The target is a thioesterase domain-containing protein from Alphaproteobacteria.

Target sequence: MHPAFICRHKVGFAHCDPAGIVFYPRYFEMVNATVEEWFETGLGCGFAQLHGPMQAAVPTVSLKVDFKRPSRLGDVLMFALFVGRVGRSSLDLQIEMTGENDPAGQSRLTATLTLVFTQKGITGATPWPENLRAKLESKITRQDHHDT

Starting minibinder: GKTVKVIFDIEDPNGPASGKPVEPGQSIDIKLYVDKKGKIKMEVVVESEDDVEAEDLIADAKTLFVFMRAIVLKQWGQFGLDHMRNVLLSLQN

Here is the predicted structure of the unmutated complex.
Amino acid sequence: MHPAFICRHKVGFAHCDPAGIVFYPRYFEMVNATVEEWFETGLGCGFAQLHGPMQAAVPTVSLKVDFKRPSRLGDVLMFALFVGRVGRSSLDLQIEMTGENDPAGQSRLTATLTLVFTQKGITGATPWPENLRAKLESKITRQDHHDT
Amino acid sequence: GKTVKVIFDIEDPNGPASGKPVEPGQSIDIKLYVDKKGKIKMEVVVESEDDVEAEDLIADAKTLFVFMRAIVLKQWGQFGLDHMRNVLLSLQN
Repeated sequence: MHPAFICRHKVGFAHCDPAGIVFYPRYFEMVNATVEEWFETGLGCGFAQLHGPMQAAVPTVSLKVDFKRPSRLGDVLMFALFVGRVGRSSLDLQIEMTGENDPAGQSRLTATLTLVFTQKGITGATPWPENLRAKLESKITRQDHHDT
Repeated sequence: GKTVKVIFDIEDPNGPASGKPVEPGQSIDIKLYVDKKGKIKMEVVVESEDDVEAEDLIADAKTLFVFMRAIVLKQWGQFGLDHMRNVLLSLQN
């Protein structure tokens, strides 16, 4: 599979417990930051534009996380983002986290998120604006074809 | 392994006291929903591959709620709780 977006987060002192291991709620902050960076740099529709001129947001309504291996102070963590399903008002994402020097295919953490698009002045969930929906759909994860 | 499910009221700012970090090898599932009484709830499910004490997993769920509540309220803050409720209800129907 080919990710729609990749970014790096370096583990700093503020992320760690006294033993230098990442305190697990800090991963949720990094996952959220990855989504935010993707909207801004990947989609060209960052949170400042969403929350300001658009009076909109893309809050998370569900999150599943599997913790597989710890991370330590000084690690550089790679967050690969994959787009699953683009619903009428929702978006399913998967994020896989690795260390920058980890063997391929060995995730330290996987996260599955569902986001919803919402806008001030509209009751209930709001359909994605057409131009943003088109961008999201263009990023849906493609599986690589095996050459036969 | 062991699984616990804890349901929190998002409007209760006095969630449990800060807990201690969870160990690797756990799975966490967090969902927001509106219950039959119209209250916004956060369901936190914590599962461990290890045979750990339920109290430790409940402490993890409480820690998760404190952190996730802050994130959730920030994400919805400009819209208010009534708007959040209406959006969650529309997703459930």

Every structure and outcome here is a model's prediction, and none has been measured at the bench.

## Trial 1: Leu91Arg

Leu91Arg, in the binder's second helix, leaves predicted binding about the same. Leucine rests against the target's Val61 and Val116, whereas arginine reaches only Val116, which the binder's Trp76 and Val87 cease to touch. New contacts elsewhere, with target Phe28 and Gly124, may offset those losses. The starting sequence remains the working design.

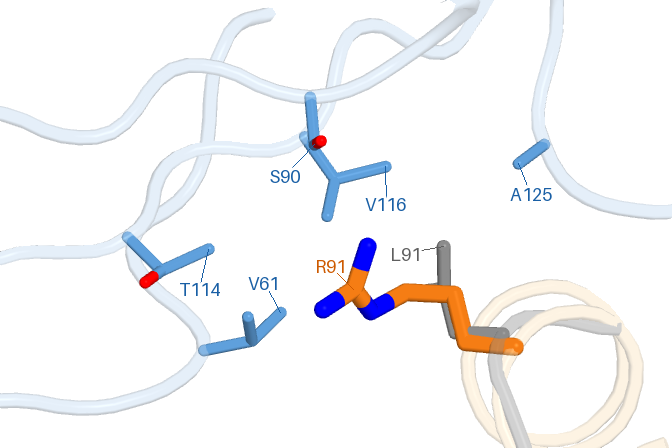
Leu91Arg, with the old side chain in gray, the new in orange, and the target's Val61, Ser90, Thr114, Val116 and Ala125 in blue. Only one of the repeated predictions is pictured each time, with dashes for its possible hydrogen bonds; only those that persist from model to model count as bonds in the text.

## Trial 2: Pro21Gln

Pro21Gln, in a binder loop, is predicted to boost binding. Proline only grazes the target's Tyr24. Glutamine hydrogen-bonds to target Asp17 and the backbone of target Val22, and lies against neighboring Phe23. The gain probably comes from giving the polar groups of this target loop an amide partner, which proline's ring cannot supply. Gln21 joins the working design.

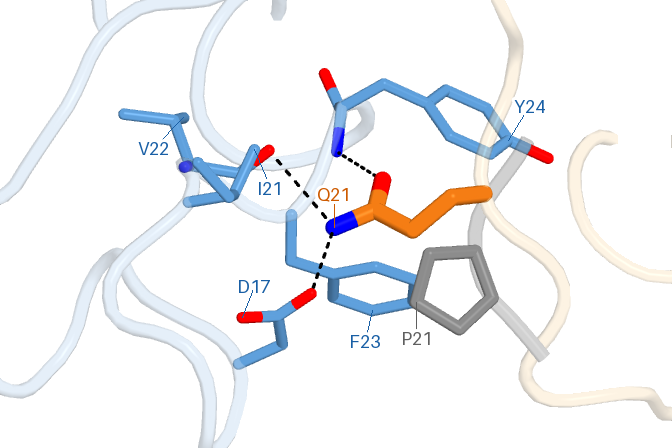
Pro21Gln beside the target's Asp17, Ile21, Val22, Phe23 and Tyr24.

## Trial 3: Ile30Val

Ile30Val, in the binder's second strand, is expected neither to help nor to hurt. Both residues pair with the target's Leu63 through the backbone, an interaction that should survive trimming a carbon from the side chain. Ile30 stays.

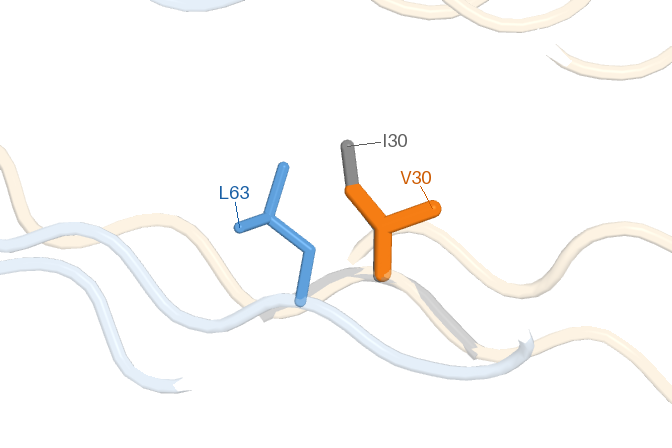
Ile30Val next to the target's Leu63.

## Trial 4: Val22Pro

With Val22Pro, the design is about as likely to bind, by the model. Proline takes over valine's contacts with target Tyr24 and Phe67, and the binder's Gln21 also settles against Tyr24. The binder loop seems to accommodate the rigid ring without profiting from it, and Val22 is retained.

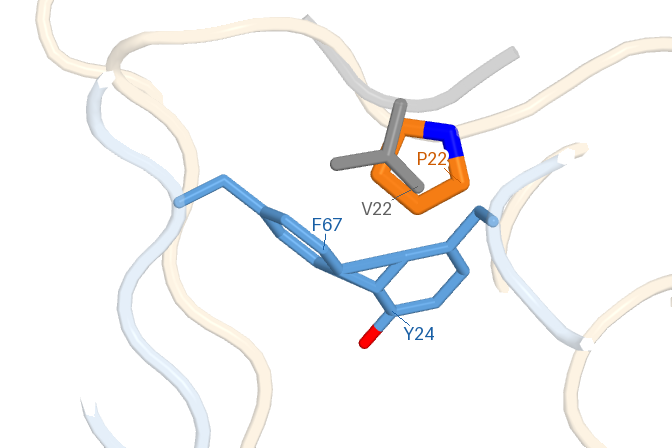
Val22Pro with the target's Tyr24 and Phe67.

## Trial 5: Ser90Gln

Ser90Gln, in the binder's second helix, makes little predicted difference. Glutamine preserves serine's hydrogen bond to the backbone of target Ala125 and adds contact with Gly124 beside it. The short side chain apparently reaches far enough already, and the working design keeps it.

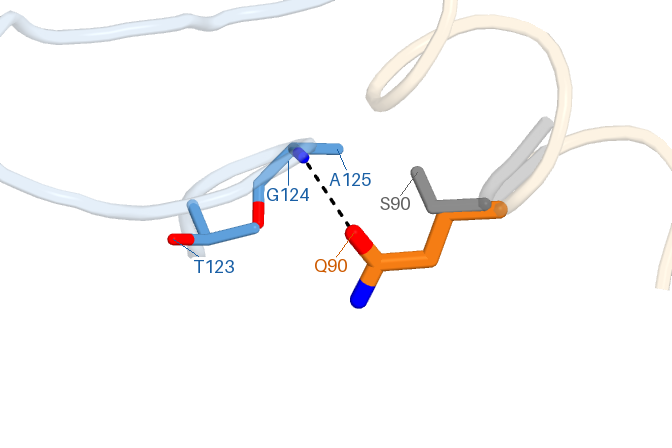
Ser90Gln near the target's Thr123, Gly124 and Ala125.

## Trial 6: Asp60Ile

Asp60Ile, in the binder's first helix, is expected to help. The backbone at this position hydrogen-bonds to target Tyr24 either way, but isoleucine also nestles against that tyrosine. A hydrocarbon plausibly suits the aromatic ring better than a carboxylate does.

The surroundings adjust too. The binder's Ile28 and Ile30 now meet target Phe28, and its Leu64 meets target Pro25, although its Thr63 loses Tyr24. Some of the benefit may therefore come from a closer fit across the whole patch. Ile60 is carried forward with Gln21.

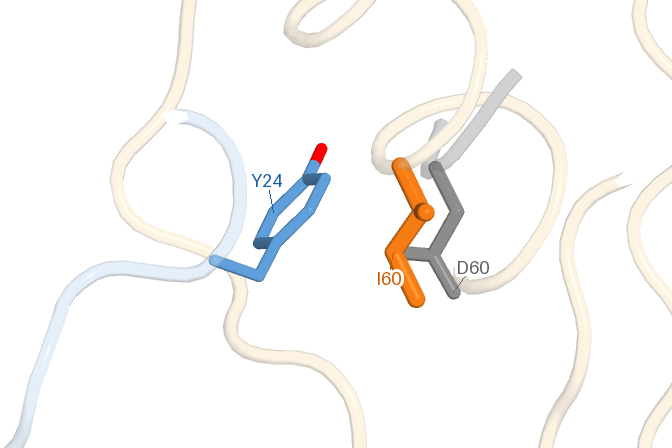
Asp60Ile beside the target's Tyr24.

## Trial 7: Glu23Thr

Predicted binding holds steady with Glu23Thr. Either residue in this binder loop only brushes target Phe67, so removing the charge probably changes little that the target encounters. Glu23 remains.

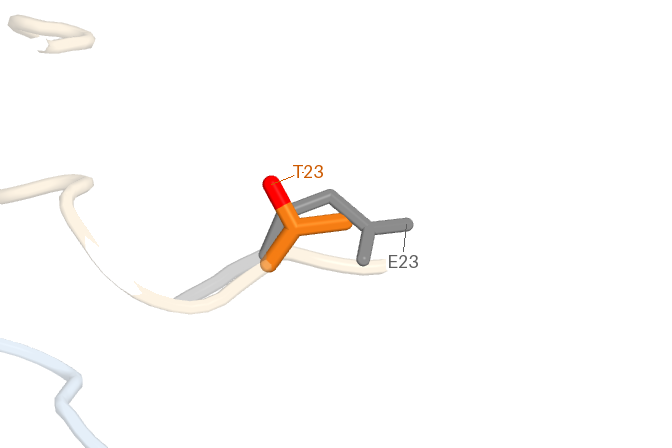
Glu23Thr, with no target residue near enough to draw.

## Trial 8: Gln21Trp

Gln21Trp is predicted to diminish binding. In the working design, this loop glutamine hydrogen-bonds to target Asp17 and to the target backbone at Val22 and Tyr24, while touching Phe23. Tryptophan leans on Asp17 and Phe23 but makes none of those bonds, and renewed contact between binder Thr63 and target Tyr24 does not compensate.

Since glutamine outranks both proline and tryptophan, well-placed hydrogen bonds appear to matter more here than bulk or nonpolar surface. Gln21 is kept.

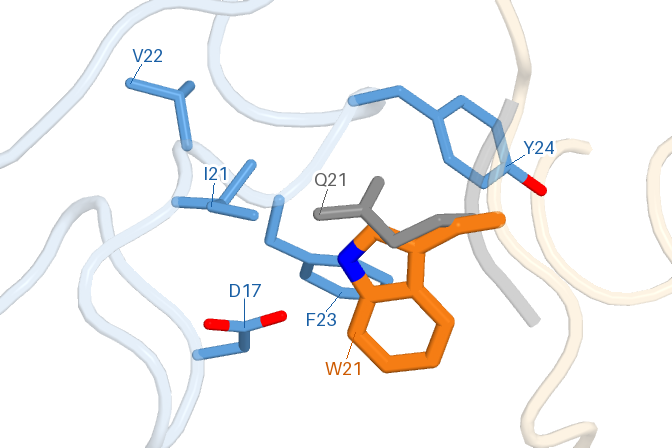
Gln21Trp beside the target's Asp17, Ile21, Val22, Phe23 and Tyr24.

## Trial 9: Asp29Glu

Asp29Glu, in the binder's second strand, is neutral by the model. Both acids lie against target Lys64, so the charges remain complementary. Elsewhere, binder Phe79 loses touch with target Gln119 at no evident cost. The working design keeps Asp29.

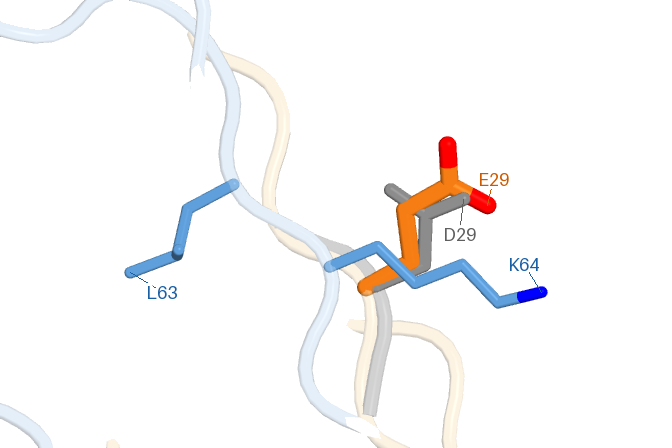
Asp29Glu with the target's Leu63 and Lys64.

## Trial 10: Asn86Ser

Asn86Ser, in the binder's second helix, has no clear effect on predicted binding. Asparagine skims target Thr123 and Gly124, while serine hydrogen-bonds to the Gly124 backbone. That bond may merely replace one to water, though the contacts alone cannot say. Asn86 stays.

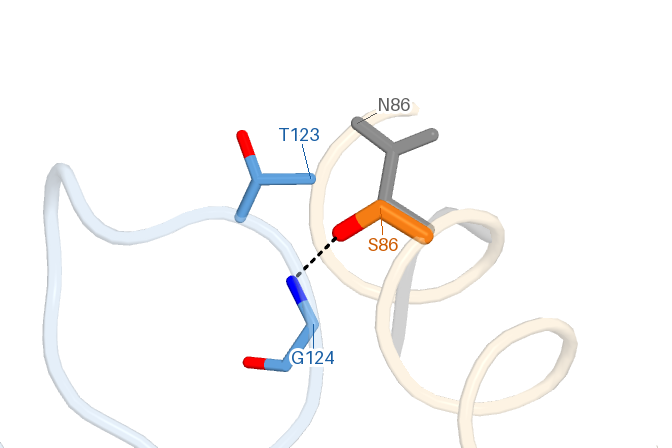
Asn86Ser near the target's Thr123 and Gly124.

## Trial 11: Val22Leu

Val22Leu leaves the design no more or less likely to bind, by the model. Like valine, leucine in this binder loop touches target Tyr24 and Phe67. Phe67 exchanges contact with binder Ile28 for contact with binder Pro24, which looks like an even trade. The substitution is set aside.

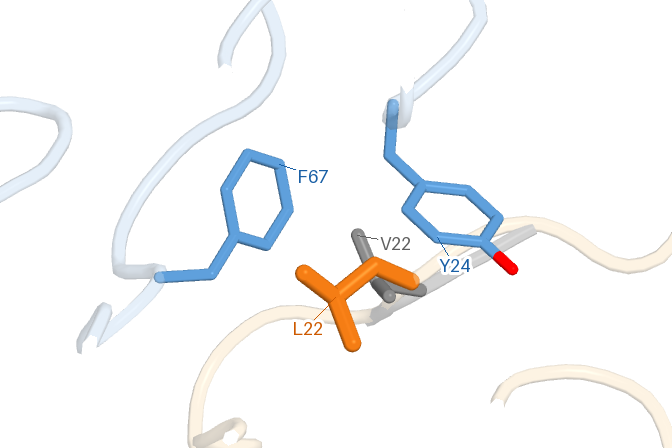
Val22Leu with the target's Tyr24 and Phe67.

## Trial 12: Ser90Asp

Expected binding is essentially unchanged by Ser90Asp. Aspartate keeps serine's contact with target Gly124 and its hydrogen bond to the Ala125 backbone, and also rests against that alanine. Serine, glutamine and aspartate all make this bond, which may be why they fare alike. The binder retains Ser90.

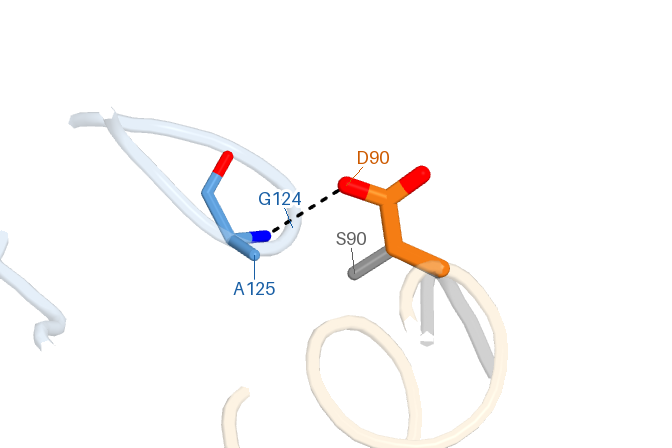
Ser90Asp beside the target's Gly124 and Ala125.

## Trial 13: Phe67Tyr

Phe67Tyr, in the binder's first helix, is predicted neither to boost nor to diminish binding. Either ring sits against target Phe23 and Pro25, and the added hydroxyl gains no hydrogen bond to the target. Phenylalanine stays.

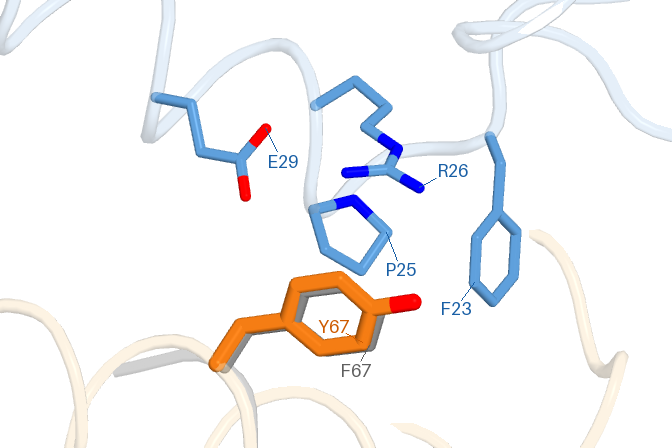
Phe67Tyr among the target's Phe23, Pro25, Arg26 and Glu29.

## Trial 14: Leu32Val

The model puts Leu32Val level with the working design. Backbone pairing between the binder's second strand and target Val61 persists with the smaller side chain. Binder Gln78 loses its hydrogen bond to the backbone of target His51, seemingly without penalty. Leu32 is retained.

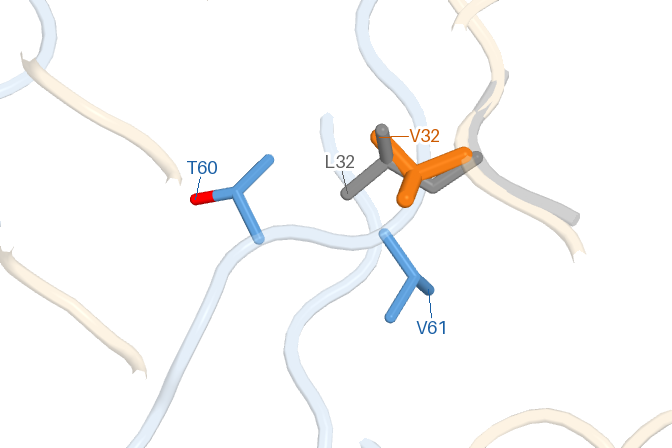
Leu32Val next to the target's Thr60 and Val61.

## Trial 15: Gln26Met

Gln26Met, also in the binder's second strand, is expected to make little difference. Both residues hydrogen-bond to target Phe67 backbone to backbone, so side-chain polarity probably counts for little. Gln26 remains.

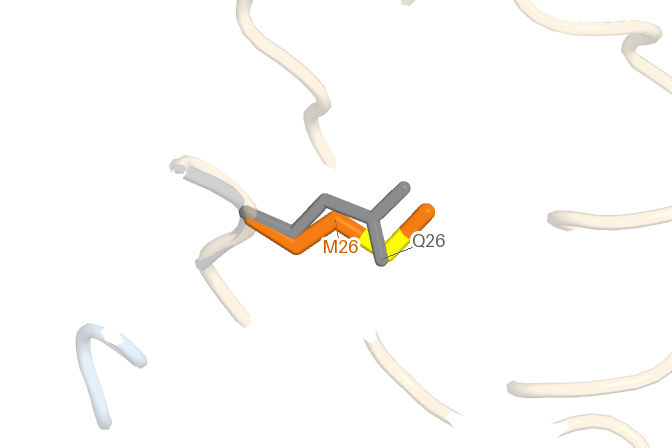
Gln26Met, with no target residue close enough to show.

## The final design

The best design overall is Pro21Gln/Asp60Ile, which by the model is far more likely to bind than the start and has a confidently predicted interface.

Final sequence: GKTVKVIFDIEDPNGPASGKQVEPGQSIDIKLYVDKKGKIKMEVVVESEDDVEAEDLIAIAKTLFVFMRAIVLKQWGQFGLDHMRNVLLSLQN

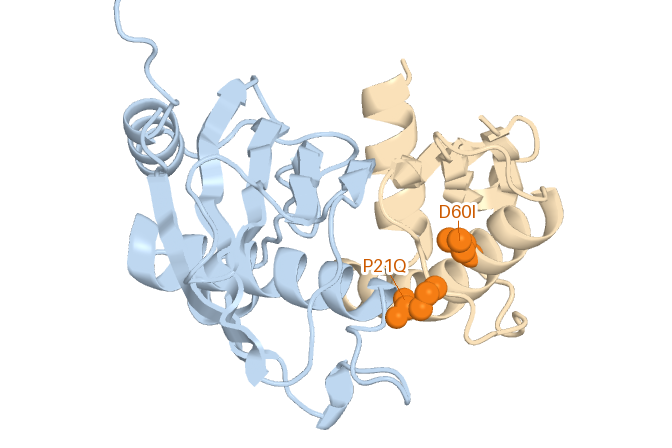
The final complex, with the target in pale blue, the binder in pale orange, and the side chains from Pro21Gln/Asp60Ile as orange spheres.

## What the target wants

The predictions favor a binder that pairs a strand with the target's Val61, Leu63, Val65 and Phe67, here through the backbone of binder positions 25, 26, 28, 30 and 32. The substitutions tried along that strand are all neutral.

Nonpolar side chains flank this pairing. Binder Ile28, Ile30, Leu64, Phe67 and Met68 cover the patch formed by target Phe23, Tyr24, Pro25 and Phe28, while binder Trp76, Phe79, Val87, Leu88 and Leu91 cover the region around target Ala56, Pro59, Val61 and Val116. Binder Gln75, Gln78, His83 and Ser90 add hydrogen bonds. Most of these positions are untested, so their roles rest on the modelled structure. Of those varied, position 22 accepts valine, proline or leucine, 67 phenylalanine or tyrosine, 90 several polar residues, and 91 even arginine.

The clearest preferences lie around target Asp17 through Tyr24. There the predictions favor a hydrogen-bonding glutamine at binder position 21 and a hydrophobic isoleucine at 60, and they argue against proline or tryptophan at 21 and aspartate at 60.